# An antibody Fv interface with the RNA-binding domain of Rho

The target was the RNA-binding domain of transcription termination factor Rho from Mycobacterium tuberculosis. The modelled site consisted mostly of loops, with neighbouring strands and a short helical segment.

Target sequence: VQPVAGILDVLDNYAFVRTSGYLPGPHDVYVSMNMVRKNGMRRGDAVTGAVRVPKEGEQPNQRQKFNPLVRLDSINGGS

Starting Fv: VH: EVQLVQSGAEVKKPGASVKVSCKASGYTFTSFAMHWVRQAPGQGLEWIGYINLFDGDITYRRKFQGRVTMTADTSTSTVYMELSSLRSEDTAVYYCARSYYQYFPLGGFAYWGQGTLVTVSS VL: DVQVTQSPSSLSASVGDRVTITCRSSQSLTPRRGIKFLSWYLHKPGKAPQLLIYEASSLESGVPDRFSGSGSGTDFTLTISSLQPEDFATYYCQQAKNGTITFGQGTKVEIK

Computed backbone of the complex, before any changes:
């Protein structure tokens, strides 16, 4: 897993942590709506945590479209 | 070769419960969600809910809340759907269907079980 | 819940015809960014539904290219460019919004 920090954007079916710029990018981190609900997260929150990234040479044919947030460390500086 | 193999047909009386199984193979079981969809005679497809084996999220369509329970046994790669307080309108073919994407539970369904007919009659 | 309505409910057509089926959602399925979660299925009695189109316009592997999908916002279309005898079936659209899934009521396509 790798560390991640960014700003939460909340969409209809999932959320993501923006880690680069304003536009969607390959470094966006998927956040499940379950995690958003359980932790009271809102659009615009500053989030830190850990992301699962495919290892070098790992096959993309398992239909992984997003890198998932696997551990939430802080929301707006709080734990 | 993703395969989803469901348990056999069931005949139940009103008020009883039914538990349908869906055994998965050919993929990493704990990386995907499993959905349940049914079709009553002469009706369209109706989504029931899912269990996401990746993060444990369970989501039911509001109509079924309180009557449906979805569970999984990772040692046998099997998902179960139990529907209680059966009524005649619950007569349908019940399908399990795997989520399209790893981790993310929503999207289209490319892989379906063969279906399980549940008949509720007095 | 988001409602999706298909049109028409049924149609009759000849082999070789171009067939168009529409799916209208009560709320927009086009997010500010990301994926349009709209899918199309073919369903025949006694068989599991077959995925034709995912993400509104992407053709699923193994599906003939006479099938295509388009649309955005609330209006989506499945097109069969040249109807074949094996295309006699009921077609369903399927949306995902707000963490839940809804199927359209279905469109039965009958061959004349």
């Amino acid at each position: 897993v790798q560390p991640v920090a960014g700003i939460l954007d909340v969409l209809d079916n999932y959320a993501f942590v923006r880690t680069s710029g304003y536009l969607p990018g390959p470094h966006d981190v998927y956040v499940s709506m379950n995690m958003v609900r359980k932790n009271g997260m809102r659009r615009g929150d500053a989030v830190t945590g850990a992301v699962r990234v495919p290892k070098e040479g790992e096959q993309p044919n398992q239909r992984q479209k997003f890198n998932p947030l696997v551990r939430l460390d802080s929301i707006n500086g709080g734990s | 070769e993703v395969q989803l193999v469901q348990s056999g047909a069931e005949v139940k009386k009103p008020g009883a419960s039914v538990k349908v199984s869906c055994k998965a193979s050919g993929y990493t079981f704990t990386s995907f969600a499993m959905h349940w969809v049914r079709q009553a005679p002469g009706q369209g497809l109706e989504w029931i809910g899912y269990i996401n084996l990746f993060d444990g999220d369970i989501t039911y369509r509001r109509k079924f809340q309180g009557r449906v329970t979805m569970t999984a046994d990772t040692s046998t790669s099997t998902v179960y759907m139990e529907l209680s307080s059966l009524r005649s309108e619950d007569t349908a073919v019940y399908y399990c269907a795997r989520s399209y994407y790893q981790y993310f539970p929503l999207g289209g369904f490319a892989y379906w079980g063969q279906g399980t007919l549940v008949t509720v009659s007095s | 819940d988001v409602q999706v309505t298909q049109s028409p409910s049924s149609l009759s057509a000849s082999v070789g015809d171009r067939v168009t089926i529409t799916c209208r959602s009560s709320q927009s399925l086009t997010p500010r960014r990301g994926i349009k979660f709209l899918s199309w299925y073919l369903h025949k009695p006694g068989k599991a539904p077959q995925l034709l189109i995912y993400e509104a316009s992407s053709l699923e592997s193994g599906v003939p290219d006479r099938f295509s999908g388009s649309g955005s916002g609330t209006d989506f279309t499945l097109t069969i460019s040249s109807l074949q005898p094996e295309d006699f079936a009921t077609y369903y659209c399927q949306q995902a919004k707000n963490g839940t899934i809804t199927f359209g009521q279905g469109t039965k396509v009958e061959i004349k």

All structures and outcomes here were computed rather than measured. Each candidate was compared with its parent, the best design up to that point. Binder residues carry a VH or VL prefix, and unprefixed residues belong to the target. Numbering is sequential along each chain.

## CDR-H2 and the target helix

VH F54->L with VH D57->T was flagged as a predicted affinity loss. Leucine only grazed P68, where phenylalanine had rested. Threonine gave up a salt bridge to R37 for hydrogen bonds to S32 and the N34 backbone. Either lost contact could have been responsible.

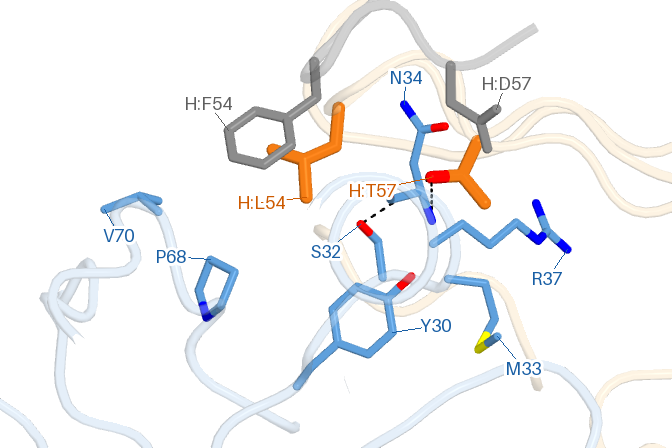
VH D57->T and VH F54->L near S32, N34, R37 and P68, with old side chains gray, new ones orange and target residues blue. Dashes in these pictures mark polar contacts in a single prediction; the text follows the consensus of the predictions, so the two can differ.

Per the model, VH T28->S, VH D57->V and VH A110->Y together left affinity about the same. Valine kept contact with N34 but lost the R37 salt bridge, serine lost a faint contact with Q62, and tyrosine only brushed R63. The R37 bridge therefore appeared dispensable in this combination.

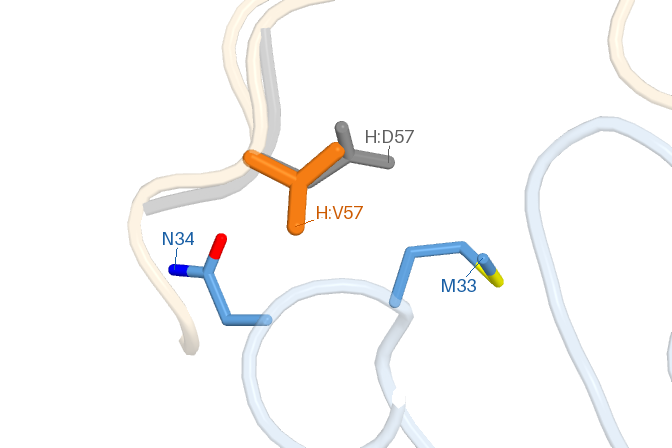
VH D57->V beside M33 and N34, with the old binder overlaid on the new pose.

## CDR-H3 and the light-chain loops

For this binder, VH Q102->M with VL N98->F was predicted to be binding-neutral. Methionine lost a hydrogen bond to Q62 but still lay against Q62 and Q64 and kept the backbone pairing with R63, which needs no particular side chain. Phenylalanine exchanged backbone hydrogen bonds to D12 and N13 for packing against D12.

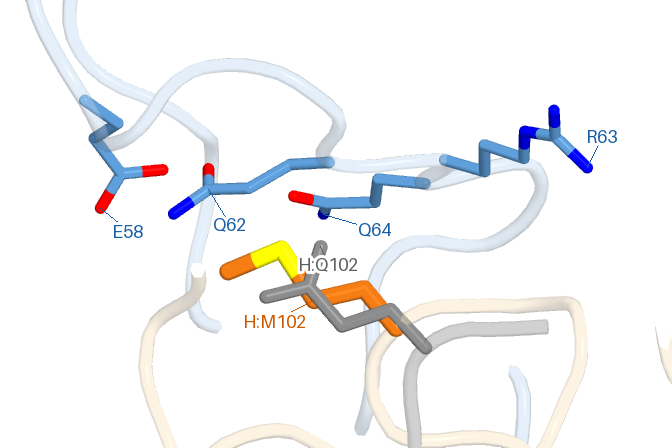
VH Q102->M beside Q62, R63 and Q64.

VL R32->H with VL E60->Q registered as little change in predicted affinity. Histidine left D9 and V10 for F16, R18, P24 and a hydrogen bond to D28, while glutamine lost a salt bridge to R63. The new contacts, and relief of repulsion from R43, may have offset the lost charge pairs.

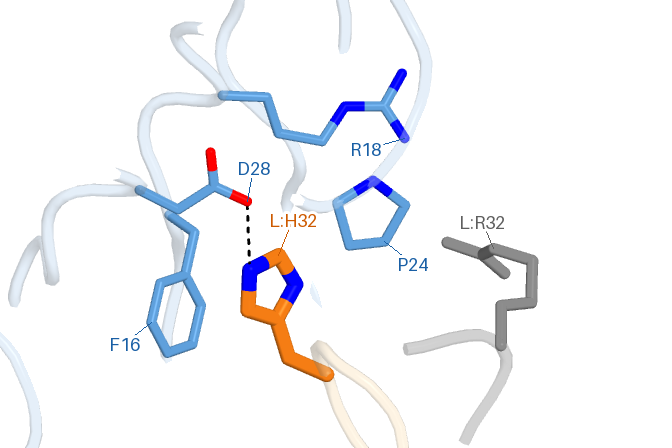
VL R32->H among F16, R18, P24 and D28, with the old binder overlaid on the new pose.

In the model, VH A110->E with VL R33->F slightly boosted affinity, and this candidate became the parent. Glutamate formed a salt bridge with R63, although VL E60 lost its own. Phenylalanine removed a positive charge near R18 and settled against F16, D28 and F66. Either substitution could have supplied the small gain.

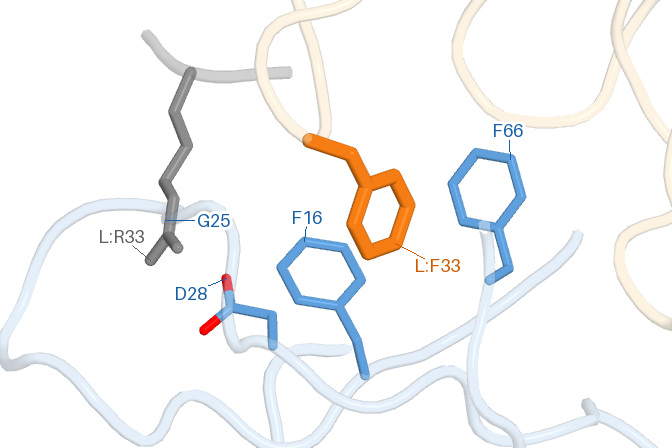
VL R33->F near F16, D28 and F66, with the old binder overlaid on the new pose.

On this parent, VH Q102->E with VL N98->M was computed to be binding-neutral. Glutamate lost a hydrogen bond to Q64 but preserved the backbone pairing with R63, again suggesting that the main chain mattered most there. Methionine turned a glancing contact with L11 into a firmer one, without evident benefit.

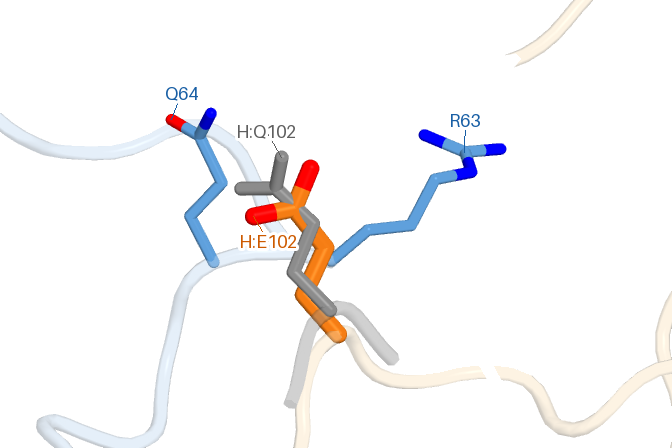
VH Q102->E beside R63 and Q64.

## The aromatic patch around Y30

VH Y103->V with VH P105->V was flagged for a loss of predicted affinity. Tyrosine had lain against P68 and proline against Y30. Afterwards VH V103 contacted Y30 instead, and VH V105 scarcely reached it. Valine may have been too short to replace the ring, and removing proline may also have loosened the loop.

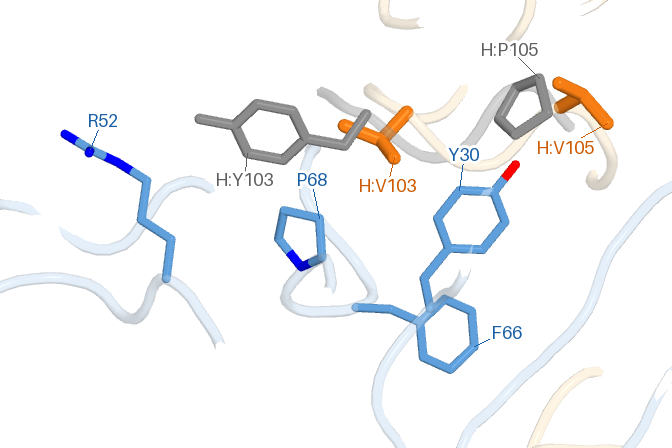
VH Y103->V and VH P105->V near Y30, R52, F66 and P68.

Per the model, VH Q102->H, VH F104->V and VL N98->Y together lowered affinity. Histidine retained the R63 backbone pairing, and tyrosine added packing against L11 and D12. VH F104 had spanned Y14, Y30 and F66, whereas valine no longer reached Y14. Poorer coverage of this aromatic patch was a plausible cause, though it was not isolated.

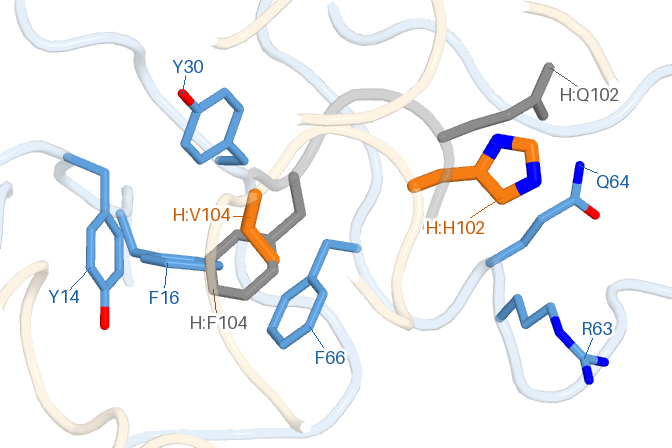
VH F104->V and VH Q102->H with Y14, Y30, R63, Q64 and F66.

VH D55->T with VL G99->S was neutral for modelled binding. Threonine replaced hydrogen bonds to Y30 and S32 with packing and kept its backbone bond to N34. Serine traded a backbone bond to N13 for contact with N13 and Y14. Both small side chains stayed beside the same partners, which may explain the tolerance.

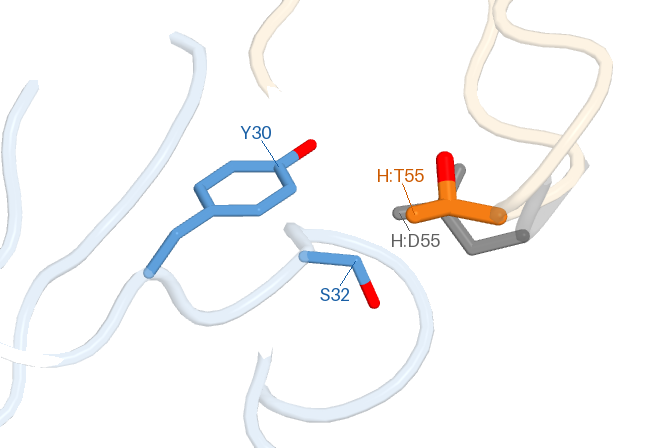
VH D55->T beside Y30 and S32.

VH F104->L with VL Y54->A registered as a predicted affinity loss. Leucine held Y30 but lost Y14 and F66, consistent with an aliphatic side chain covering the patch less well than a flat ring. Alanine also removed a framework contact with Q62, which may have contributed.

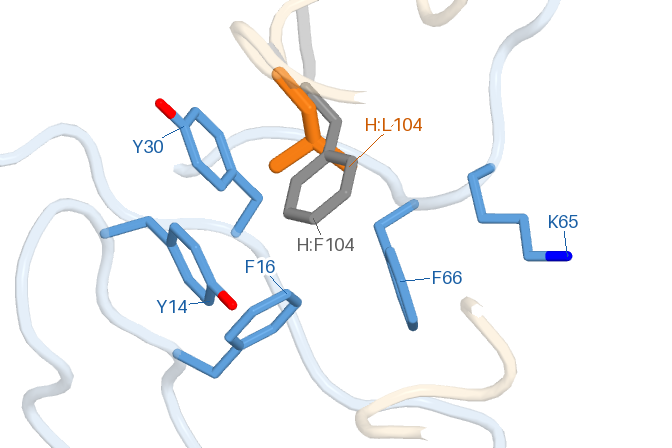
VH F104->L among Y14, F16, Y30 and F66.

According to the model, VH Y100->L, VL F37->K and VL N98->Y together reduced affinity. Leucine kept R63 but lost Q62, while tyrosine gained contacts along L11 to N13. Lysine replaced ring packing against F66 with a hydrogen bond to Y14. Placing a charge beside the aromatic patch may have been costly, but the effects were not separated.

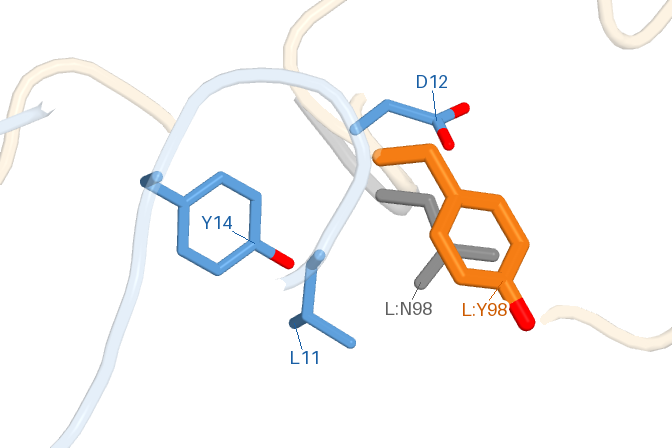
VL N98->Y beside L11, D12 and Y14.

## The N13 and R63 loops and their surroundings

For this binder, VH Y101->D, VH L106->F and VL G99->Q together were predicted to help binding slightly, and all were carried forward. Aspartate lost tyrosine's contact with F66 but formed a salt bridge with R63 and stayed against K65, suiting that basic loop. Phenylalanine met N13 where leucine had met Y14, and glutamine added packing against N13 and M33. The pose also shifted, bringing VH V2 and CDR-H1 against N61 and Q62, so no single substitution could be credited.

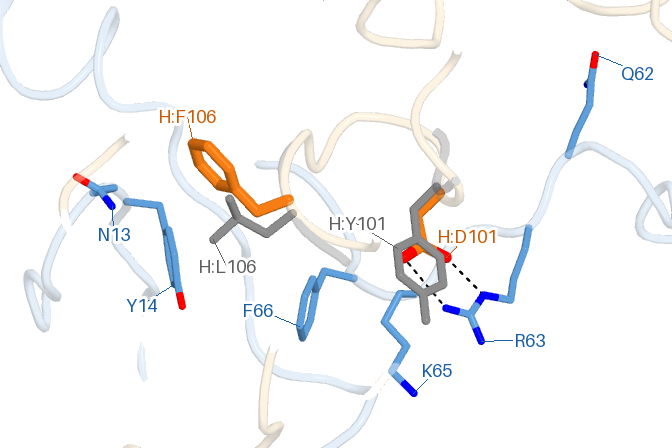
VH Y101->D and VH L106->F near N13, Y14, R63 and K65.

VH Y100->L with VL N98->F was flagged as making little difference to predicted affinity. Leucine lay against R63 as tyrosine had, and phenylalanine added contact with D12 while keeping the backbone bond to N13. Some of the parent's new contacts with N61 and Q62 disappeared, possibly cancelling any benefit.

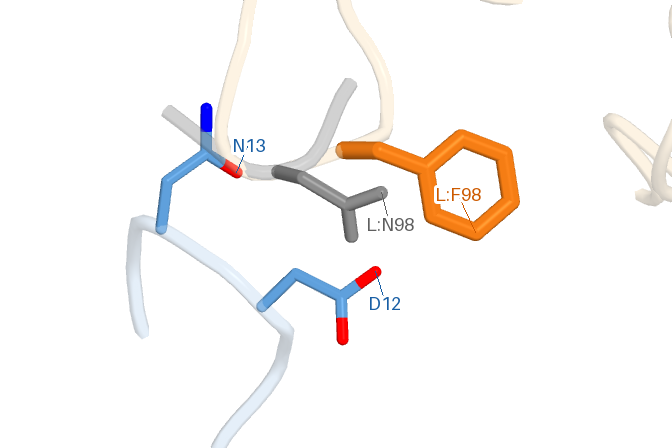
VL N98->F beside D12 and N13.

Per the model, VH G107->M, VL F33->R and VL N98->F together did not appreciably alter affinity. The restored arginine formed a salt bridge with D28 and a hydrogen bond to the L23 backbone, but sat near the like charge of R18. Methionine only skimmed K65, and phenylalanine lost the backbone bond to N13. Gains and losses apparently balanced.

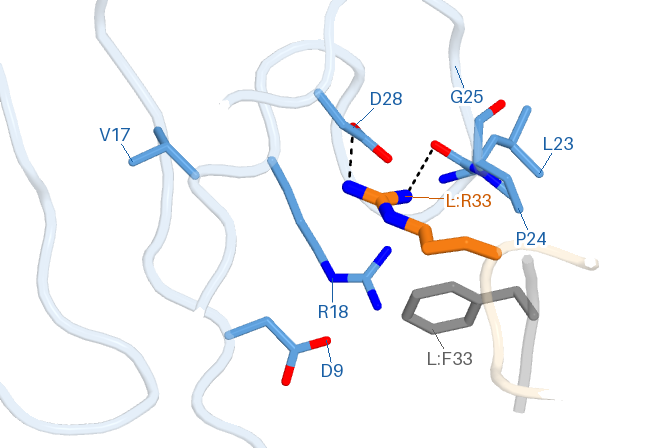
VL F33->R among R18, L23, P24 and D28.

VH Y103->I with VL K97->T was predicted to hinder binding. Isoleucine kept Q64 and P68 and added Y30, but could not make tyrosine's hydrogen bond to R52. Threonine gave up the D12 salt bridge and made a backbone bond to Y14. The result fitted a preference for tyrosine at VH 103, although the lost charge pair could equally have explained it.

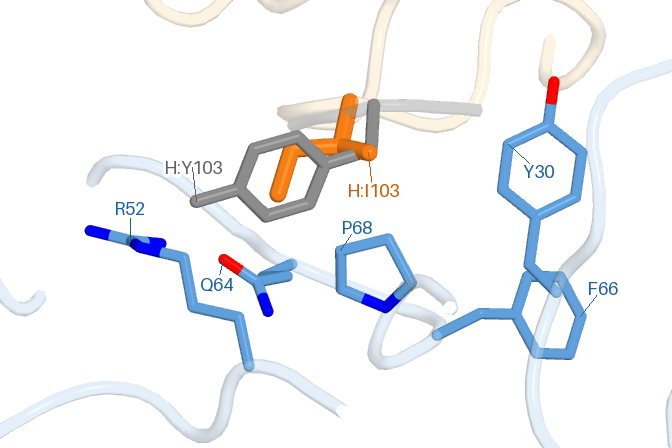
VH Y103->I among Y30, R52, Q64 and P68.

## CDR-L1 and the charged contacts

VL P31->D with VL F33->R was flagged as a predicted affinity gain and became the parent. Proline had made no stable contact, whereas aspartate hydrogen-bonded to Y14. Arginine formed the D28 salt bridge and lay across L11, Y14 and F16, this time clear of R18. Because the same arginine had brought no net gain in the earlier combination, the aspartate may have helped to position it.

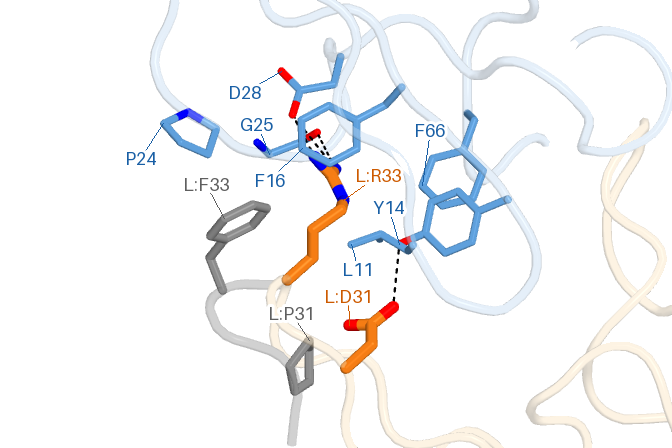
VL F33->R and VL P31->D near L11, Y14, F16 and D28.

In the model, VH D55->Q with VH R98->T sharply lowered affinity. The longer glutamine lost the hydrogen bonds to S32 and N34, and threonine lost arginine's bond to the N61 backbone. CDR-H1 contacts with Q62 also disappeared. Weakening separate anchors at once may account for the size of the drop.

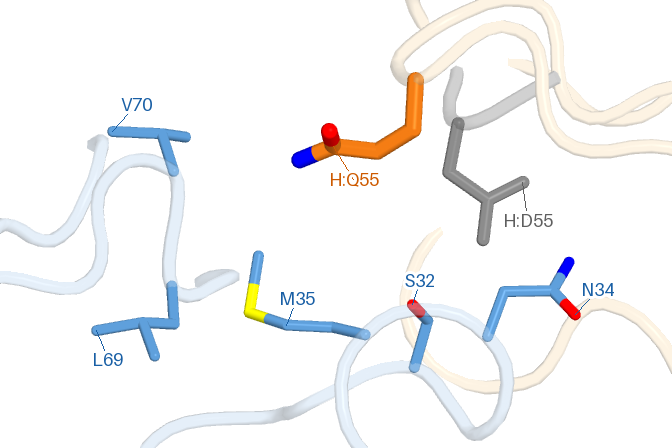
VH D55->Q near S32, N34, M35, L69 and V70.

For this binder, VL R32->E with VL E55->Y hindered modelled binding. Glutamate kept contact with L11 but lost arginine's salt bridge to D9 and its bond to the V10 backbone. Tyrosine touched K65 without replacing the salt bridge there. Poorer charge matching at one or both positions was the likely cause.

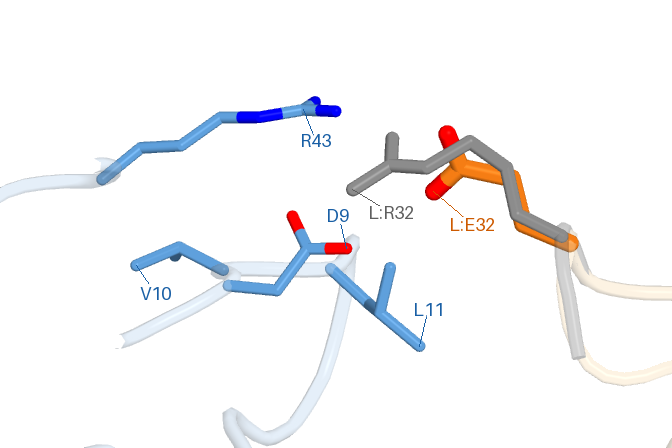
VL R32->E near D9, V10, L11 and R43.

VH Y100->L with VH E110->A registered as a gain in predicted affinity, and both were retained. Leucine sat against R63, which tyrosine had only grazed in this parent, and VH D101 and VL Y54 gained contacts with R63. Neither residue at VH 110 made a stable target contact. Since leucine had brought no gain in earlier combinations that kept VH E110, removing an unpaired charge may have helped the surrounding residues close around R63.

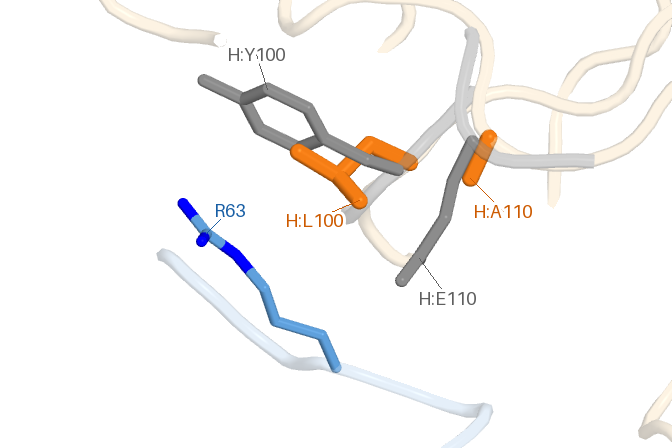
VH Y100->L and VH E110->A with R63.

## The assembled interface

This last candidate was the best overall, with predicted binding far better than that of the starting Fv. It carried VH Y100->L, VH Y101->D, VH L106->F, VL P31->D and VL G99->Q, while VH A110 and VL R33 had returned to their starting identities.

Final Fv: VH: EVQLVQSGAEVKKPGASVKVSCKASGYTFTSFAMHWVRQAPGQGLEWIGYINLFDGDITYRRKFQGRVTMTADTSTSTVYMELSSLRSEDTAVYYCARSLDQYFPFGGFAYWGQGTLVTVSS VL: DVQVTQSPSSLSASVGDRVTITCRSSQSLTDRRGIKFLSWYLHKPGKAPQLLIYEASSLESGVPDRFSGSGSGTDFTLTISSLQPEDFATYYCQQAKNQTITFGQGTKVEIK

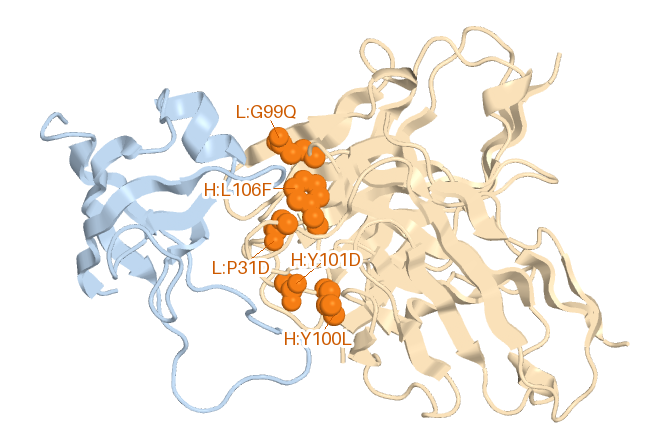
The final complex, with the target pale blue, the binder pale orange and side chains that differ from the start as orange spheres.

The predictions favored aromatic side chains at the centre of the interface: VH F104 against Y14, Y30 and F66, VH Y103 against Q64 and P68, and VL F37 against N13 and Y14. Every candidate that replaced one of these rings fared worse, though always alongside other substitutions.

Around this centre, they favored complementary charge. Acidic VH D101 and VL E55 faced the basic R63 and K65, with VH L100 alongside R63, while VL R32 and VL R33 paired with the acidic D9 and D28. Hydrogen bonds linked VL D31 to Y14, VH D55 to S32 and N34, and VH R98 to the N61 backbone. VH 102 and VL 98 bonded largely through their backbones and tolerated several side chains.

The changes to avoid, on these predictions, were replacing the central rings with aliphatic or charged residues, removing the D9 and K65 salt bridges together and, above all, jointly replacing the short polar side chain at VH 55 and the arginine at VH 98.